Reading a nanobody interface, edit by edit

The starting design is a 112-residue nanobody set against a lipocalin-like protein from Prevotellaceae.

Target: MNTKNILFIILSAFLPFFASAQTNKPFQGTIYNAEYQVYIQMDFYEKDIEVPEQEIFGSLPGYLGAQRDTRKWLITDISLTKPTSAHLSIINDYGSEDLTATLTQNDDGTYTFTQQEGSTIKIVVDRKWVKLPKKLIFVMKTIP

Starting design: EVQLVESGGGLVQAGGSLRLSCVASGITIGLHGMAWYRQPPGNERDWVATIIGGFISYADSVKGRFTVSRDNAKNTLYLQMNSLEPEDTATYYCWDKKSSIWGQGTLVTVSS

Structure prediction before any mutation:
Amino acid sequence: MNTKNILFIILSAFLPFFASAQTNKPFQGTIYNAEYQVYIQMDFYEKDIEVPEQEIFGSLPGYLGAQRDTRKWLITDISLTKPTSAHLSIINDYGSEDLTATLTQNDDGTYTFTQQEGSTIKIVVDRKWVKLPKKLIFVMKTIP
Amino acid sequence: EVQLVESGGGLVQAGGSLRLSCVASGITIGLHGMAWYRQPPGNERDWVATIIGGFISYADSVKGRFTVSRDNAKNTLYLQMNSLEPEDTATYYCWDKKSSIWGQGTLVTVSS
Repeated sequence: MNTKNILFIILSAFLPFFASAQTNKPFQGTIYNAEYQVYIQMDFYEKDIEVPEQEIFGSLPGYLGAQRDTRKWLITDISLTKPTSAHLSIINDYGSEDLTATLTQNDDGTYTFTQQEGSTIKIVVDRKWVKLPKKLIFVMKTIP
Repeated sequence: EVQLVESGGGLVQAGGSLRLSCVASGITIGLHGMAWYRQPPGNERDWVATIIGGFISYADSVKGRFTVSRDNAKNTLYLQMNSLEPEDTATYYCWDKKSSIWGQGTLVTVSS
């Protein structure tokens, strides 16, 4: 007994458009580095970020902080060179050290932060001052 | 001993201008954050502007009208106040973040 010739003509499937890992506004939100326990809180579009407990800094494009350190490194100015790359001006919260940096969202949705001219960012880790590396990778912070 | 001495306050008509000075001694300005505050009569002290390194920030109520500047050779912080309004009437203080020291204040009165 044989029933066979059911030929389904499969119309060519349109390849689905994959939404990339990219976001519409890559520089809006919080990014995190687990190795140094540092984060960047930012909005380079609205520039409405306020430093917690230090309202005297007004509204900023963002800041870099550490989970166990109240000191902040202020992002005082930004310039988007591409939709996924920015130049940053940074000063510590005492005004004694400043630097320039770049922040780039990579194709995989991670961020490369590269310190350029000026001081080196330092933080407290295990009660000691530690300089951050010139290049540091951040990931978007996902809150479970 | 750290001292901050404000001057330049006075009576001015609405729409007028004043320049306040804050002369520091016992510290070198320009290495640390400094701010201007004001206390309207019968009210709390309100933040006006901050200078920290090369960064300057203003309260929304004064943006575009007030300008902070600094002369490191004179160890002096300035507040240029333009387009003054009656609600700008207050005693103005400078404040040093590192020492947490306040100046004595200088009174600004803006008449209508």

Every structure and every change in binding here is predicted rather than measured. Numbering runs sequentially along each chain, without an antibody scheme.

The binder's framework W47 rests on target I56 and G58, and its CDR3 W95 also meets I56. In CDR2, T50 packs against target I56 and hydrogen-bonds to its backbone, I52 lies on the target's D93–G95 loop, and F55 covers target L60 and T76. This design is the first running best, and each new design edits the running best and is compared with it.

Binder L31, in CDR1, grazes target Y94, G95 and S96, while S57, in CDR2, grazes F57 and G58. How would you rate L31→F with S57→E as a modification to binding?

Prediction: Harmful, most likely. No reliable pose emerges. The added bulk or the negative charge could be responsible, and the running best stays.

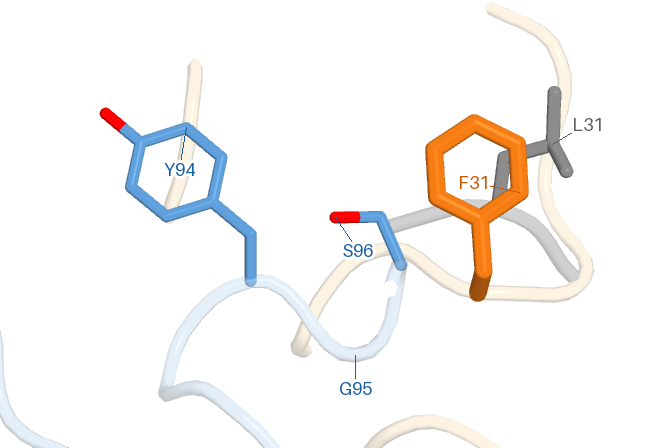
L31→F beside target Y94, G95 and S96, with the old side chain gray, the new one orange and target residues blue. In every panel, a dashed line is a polar contact in that particular model; some don't hold up in repeat predictions, and the text doesn't count them.

I52 lies on target D93–G95, and F55 on L60 and T76. What is your verdict on I52→F with F55→A: a help, a hindrance, or neither?

Prediction: A hindrance. The binder finds no convincing placement. A ring may crowd the loop, while alanine gives up most of a hydrophobic side chain.

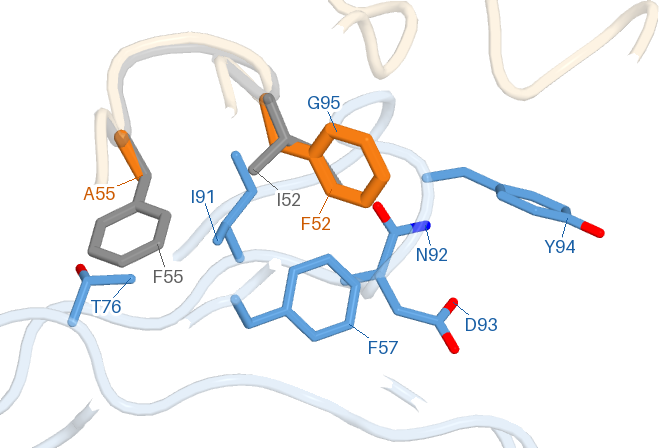
I52→F and F55→A overlaid on the earlier pose, near target T76 and I91–G95.

T50 hydrogen-bonds to the backbone of target I56, and I52 packs on D93–G95. Is T50→W with I52→W positive, negative, or null for affinity?

Prediction: Negative, most likely. The pose becomes uncertain. Two tryptophans may need more room than the site offers, and the threonine hydroxyl is gone.

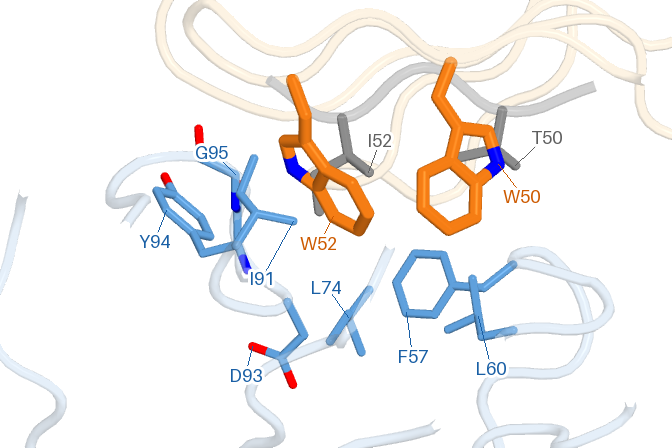
T50→W and I52→W near target F57, L74, I91 and D93–G95.

Take the same residues, T50 on target I56 and I52 on the loop. How would you rate T50→I with I52→H?

Prediction: Harmful, most likely, again with no dependable pose. Isoleucine has no hydroxyl to offer the target backbone, and histidine may be too polar or the wrong shape.

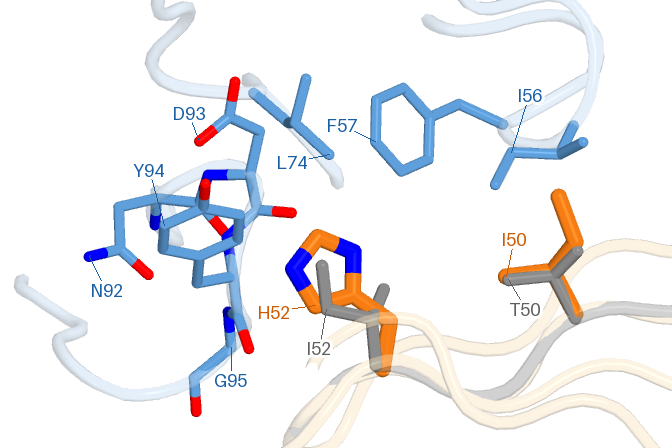
T50→I and I52→H overlaid on the earlier pose, near target I56, F57 and D93–G95.

S57 brushes target F57 and G58, and K97, in CDR3, brushes Q54 and D93. Would S57→N with K97→I help, hinder, or do neither?

Prediction: A large help, and both edits enter the running best. N57 hydrogen-bonds to the backbone of target I56 and packs on F57, plausibly because its amide reaches farther than serine's hydroxyl. I97 packs on target F57 and Y94. Binder I52 trades Y94 for I91, and W95 leaves I56. Neither edit can claim the gain alone.

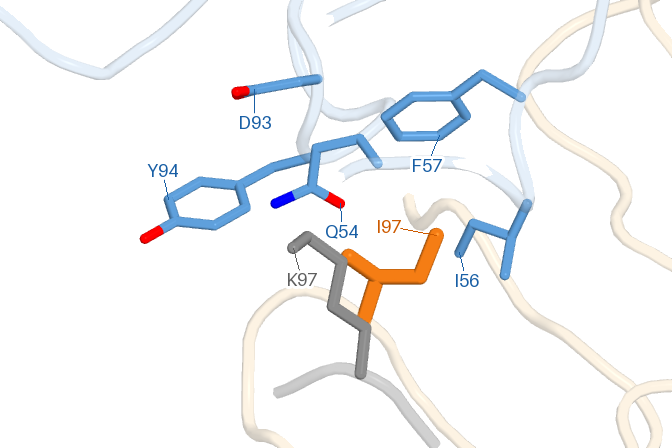
K97→I among target Q54, I56, F57, D93 and Y94.

L31 skims target Y94–S96, and G53, in CDR2, skims I91. Is L31→Y with G53→D positive, negative, or null?

Prediction: Strongly negative, most likely. No trustworthy pose remains. Aspartate may sit badly beside hydrophobic I91, or a ring may not fit at 31.

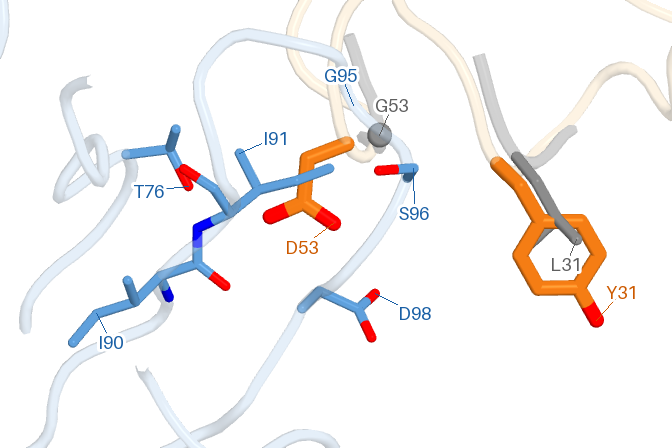
L31→Y and G53→D overlaid on the earlier pose, near target I91, G95, S96 and D98.

T28, in CDR1, makes no lasting target contact, and L31 only brushes Y94–S96. How would you rate T28→I with L31→R?

Prediction: Beneficial, most likely, and both are carried forward. I28 still has no stable contact, and R31 only grazes target G95 and S96, so the contacts do not explain the gain.

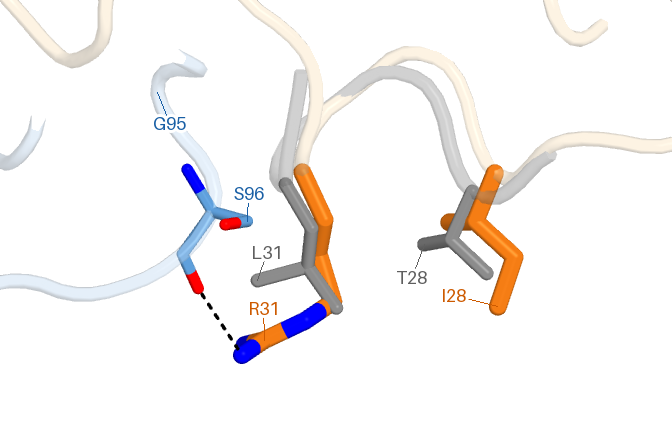
T28→I and L31→R, with target G95 and S96.

T50 holds the backbone of target I56 and packs on I56 and F57, while I97 packs on F57 and Y94. What is your verdict on T50→N with I97→R?

Prediction: A serious hindrance. The pose shifts. N50 hydrogen-bonds to the backbone of target F57 and S59. R97 hydrogen-bonds to Q54 and forms a salt bridge with D93, and R31 forms one with target D98. But binder G33 loses its backbone hydrogen bond to Y94, and N57 loses its bond to I56. The new polar contacts apparently cannot repay the loss of the old fit.

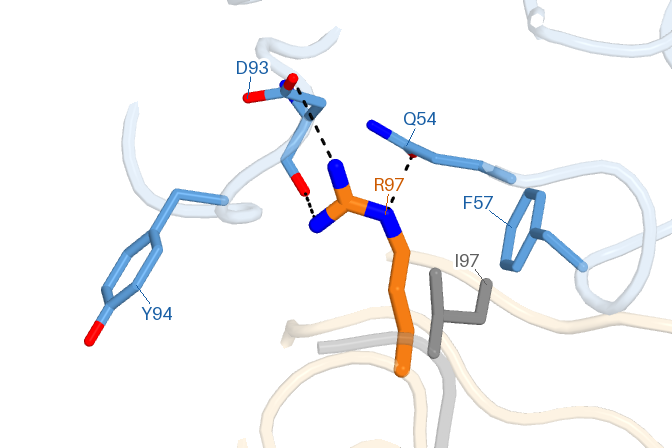
I97→R near target Q54, F57, D93 and Y94, with the old binder overlaid on the new pose.

In CDR1, H32 grazes target Y94 and G95, and G33 bonds backbone to backbone with Y94. Is H32→Q with G33→Y positive, negative, or null?

Prediction: Strongly negative, most likely, with no settled pose. Glycine may be what lets the backbones approach so closely, leaving no room for tyrosine.

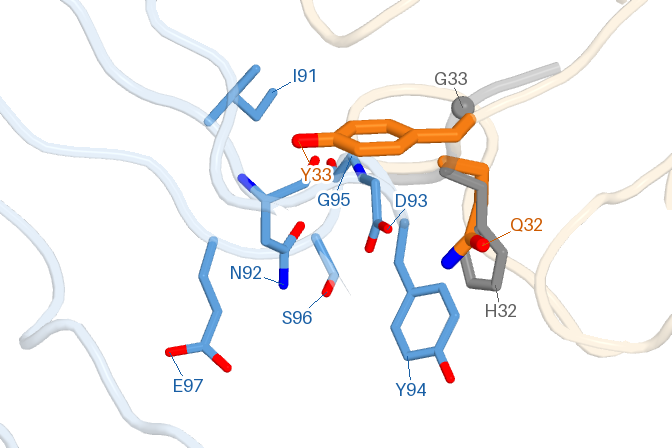
H32→Q and G33→Y overlaid on the earlier pose, along target I91–E97.

I52 now packs on target F57, I91, D93 and G95, and G53 skims I91. How would you rate I52→N with G53→V?

Prediction: Very harmful, most likely. The binder has no clear placement. Asparagine is probably a poor partner for F57 and I91, and valine may strain a turn that glycine accommodates.

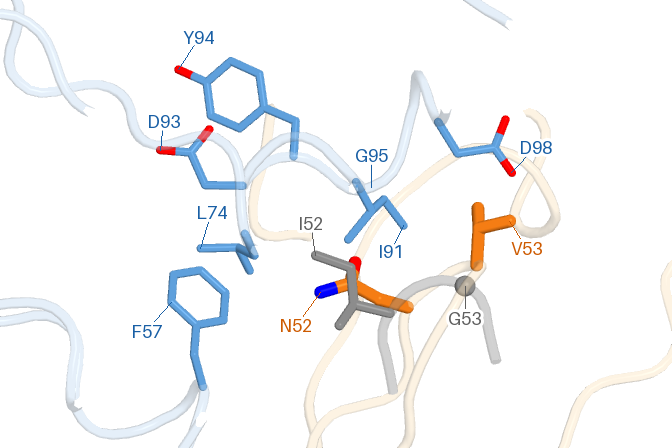
I52→N and G53→V near target F57, L74, I91 and D93–G95.

R31 grazes target G95 and S96, and G33 holds the backbone of Y94. Would R31→L with G33→P help, hinder, or do neither?

Prediction: A major hindrance, leaving no reliable pose. Earlier designs dock with leucine at 31, so suspicion falls on proline, which restricts the backbone and lacks an amide hydrogen.

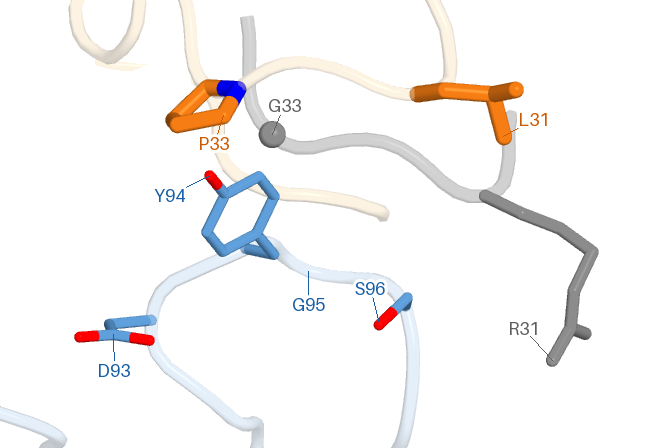
R31→L and G33→P beside target D93–S96.

H32 brushes target Y94 and G95, and K98, in CDR3, packs on Y94. Is H32→F with K98→Q positive, negative, or null?

Prediction: Strongly negative, most likely. The pose is again uncertain. Lysine's long chain may suit the tyrosine ring better than glutamine does, or phenylalanine may disturb CDR1.

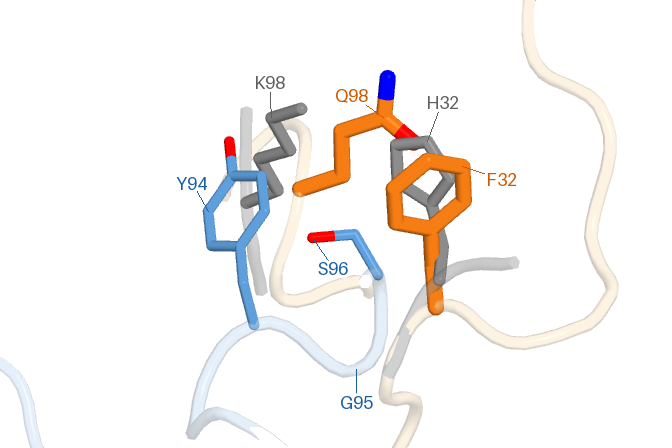
H32→F and K98→Q beside target Y94, G95 and S96.

F55 covers target L60 and T76, and I97 packs on F57 and Y94. How would you rate F55→L with I97→K?

Prediction: Beneficial, most likely, and both join the running best. L55 keeps those contacts and adds target F57. The restored K97 packs on F57 and D93 and hydrogen-bonds to Q54 and the D93 backbone, perhaps because lysine combines a greasy stem with a polar tip. R31 gains a backbone bond with target S96. Lysine's return hints that N57 matters in the earlier large gain, though no design isolates it.

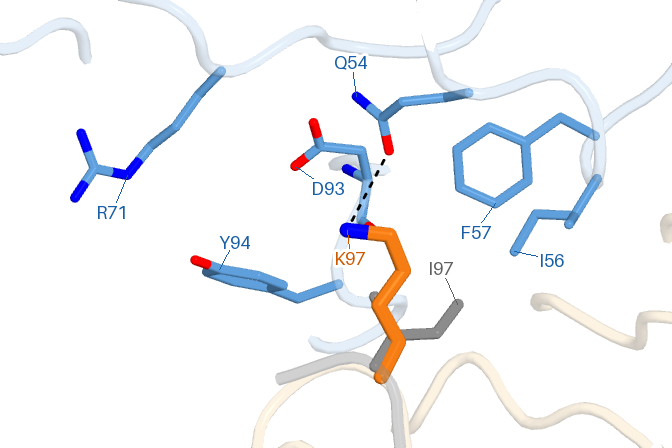
I97→K among target Q54, I56, F57, R71, D93 and Y94.

G33 bonds to the backbone of target Y94, and I52 nestles among F57, L74, I91, D93 and G95. What is your verdict on G33→R with I52→L?

Prediction: A severe hindrance, with no convincing pose. Arginine probably crowds the backbone contact, though leucine's different branching could also matter.

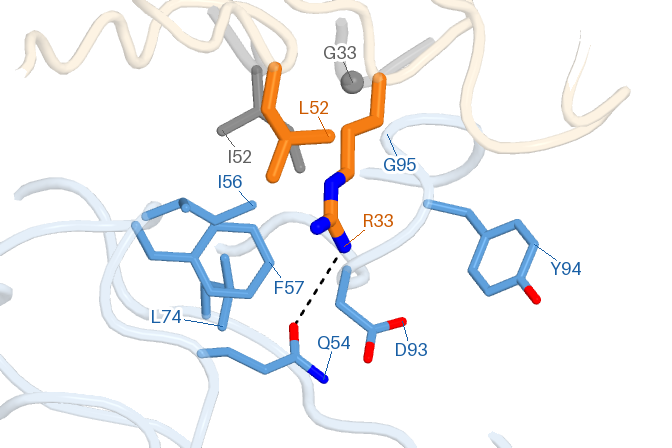
G33→R and I52→L near target F57, L74 and D93–G95.

T50 bonds to the backbone of target I56 and packs on I56 and F57, while L55 touches F57, L60 and T76. Is T50→I with L55→I positive, negative, or null?

Prediction: Strongly negative, most likely. I50 keeps the packing but loses the hydrogen bond. I55 trades target F57 for L74, and binder I52 loses I91. Packing alone seems unable to replace threonine's hydroxyl, though the altered shape at 55 may share the blame.

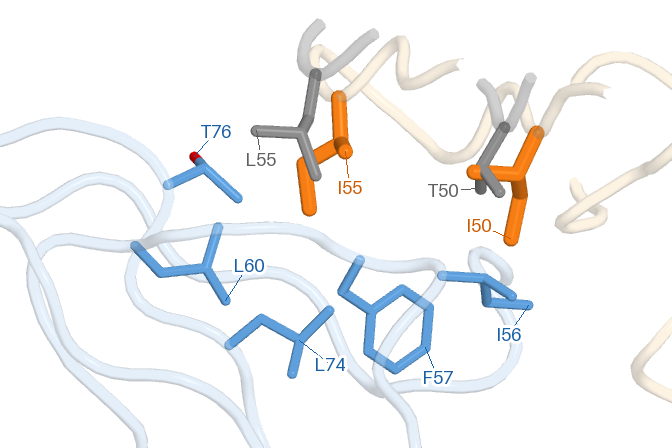
T50→I and L55→I among target I56, F57, L60, L74 and T76.

G33 pairs with the backbone of target Y94, and G53 lies just against I91. How would you rate G33→Y with G53→E?

Prediction: Very harmful, most likely. No dependable pose appears. Both edits put sizable side chains where there may be room for none.

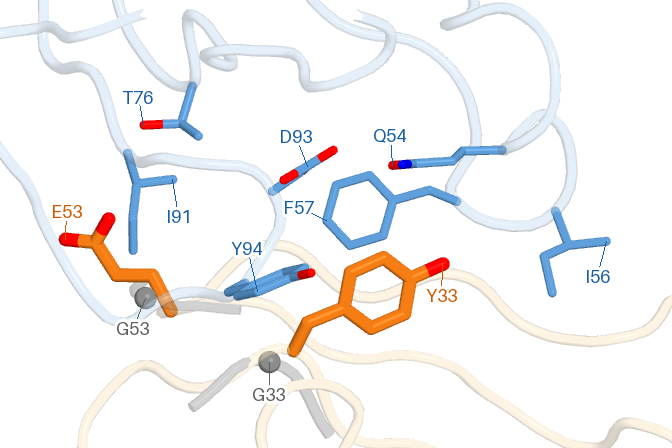
G33→Y and G53→E near target F57, T76, I91, D93 and Y94.

The best design overall carries T28→I, L31→R, F55→L and S57→N, with lysine back at 97. It is predicted to bind far better than the start, with a confidently modelled interface.

Final design: EVQLVESGGGLVQAGGSLRLSCVASGIIIGRHGMAWYRQPPGNERDWVATIIGGLINYADSVKGRFTVSRDNAKNTLYLQMNSLEPEDTATYYCWDKKSSIWGQGTLVTVSS

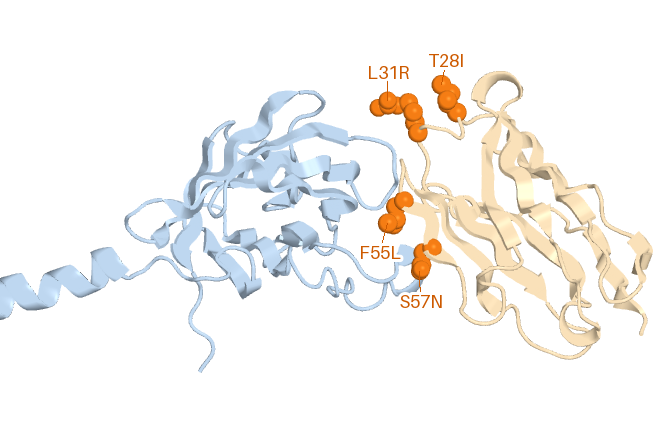
The final complex, with the target pale blue, the binder pale orange and side chains that differ from the start as orange spheres.

So what does this target want? The predictions favor hydrophobic cover around target I56 and F57, secured by hydrogen bonds to exposed backbone. On the binder, that means W47 and W95 against I56, with the small polar side chains of T50 and N57 reaching its backbone. It means aliphatic I52 among target F57, L74, I91 and the loop, and L55 across F57, L60 and T76. Long lysines suit 97, toward target Q54 and D93, and 98, against Y94. Binder R31 and G33 meet target S96 and Y94 through backbone alone.

The predictions argue against replacing the binder's glycines at 33 and 53, its T50, I52 or H32, and against aromatic rings at 31. Because every edit comes paired with another, these are warnings from combinations. Above all, the models disfavor giving up the backbone hydrogen bonds to target I56 and Y94, even in exchange for salt bridges.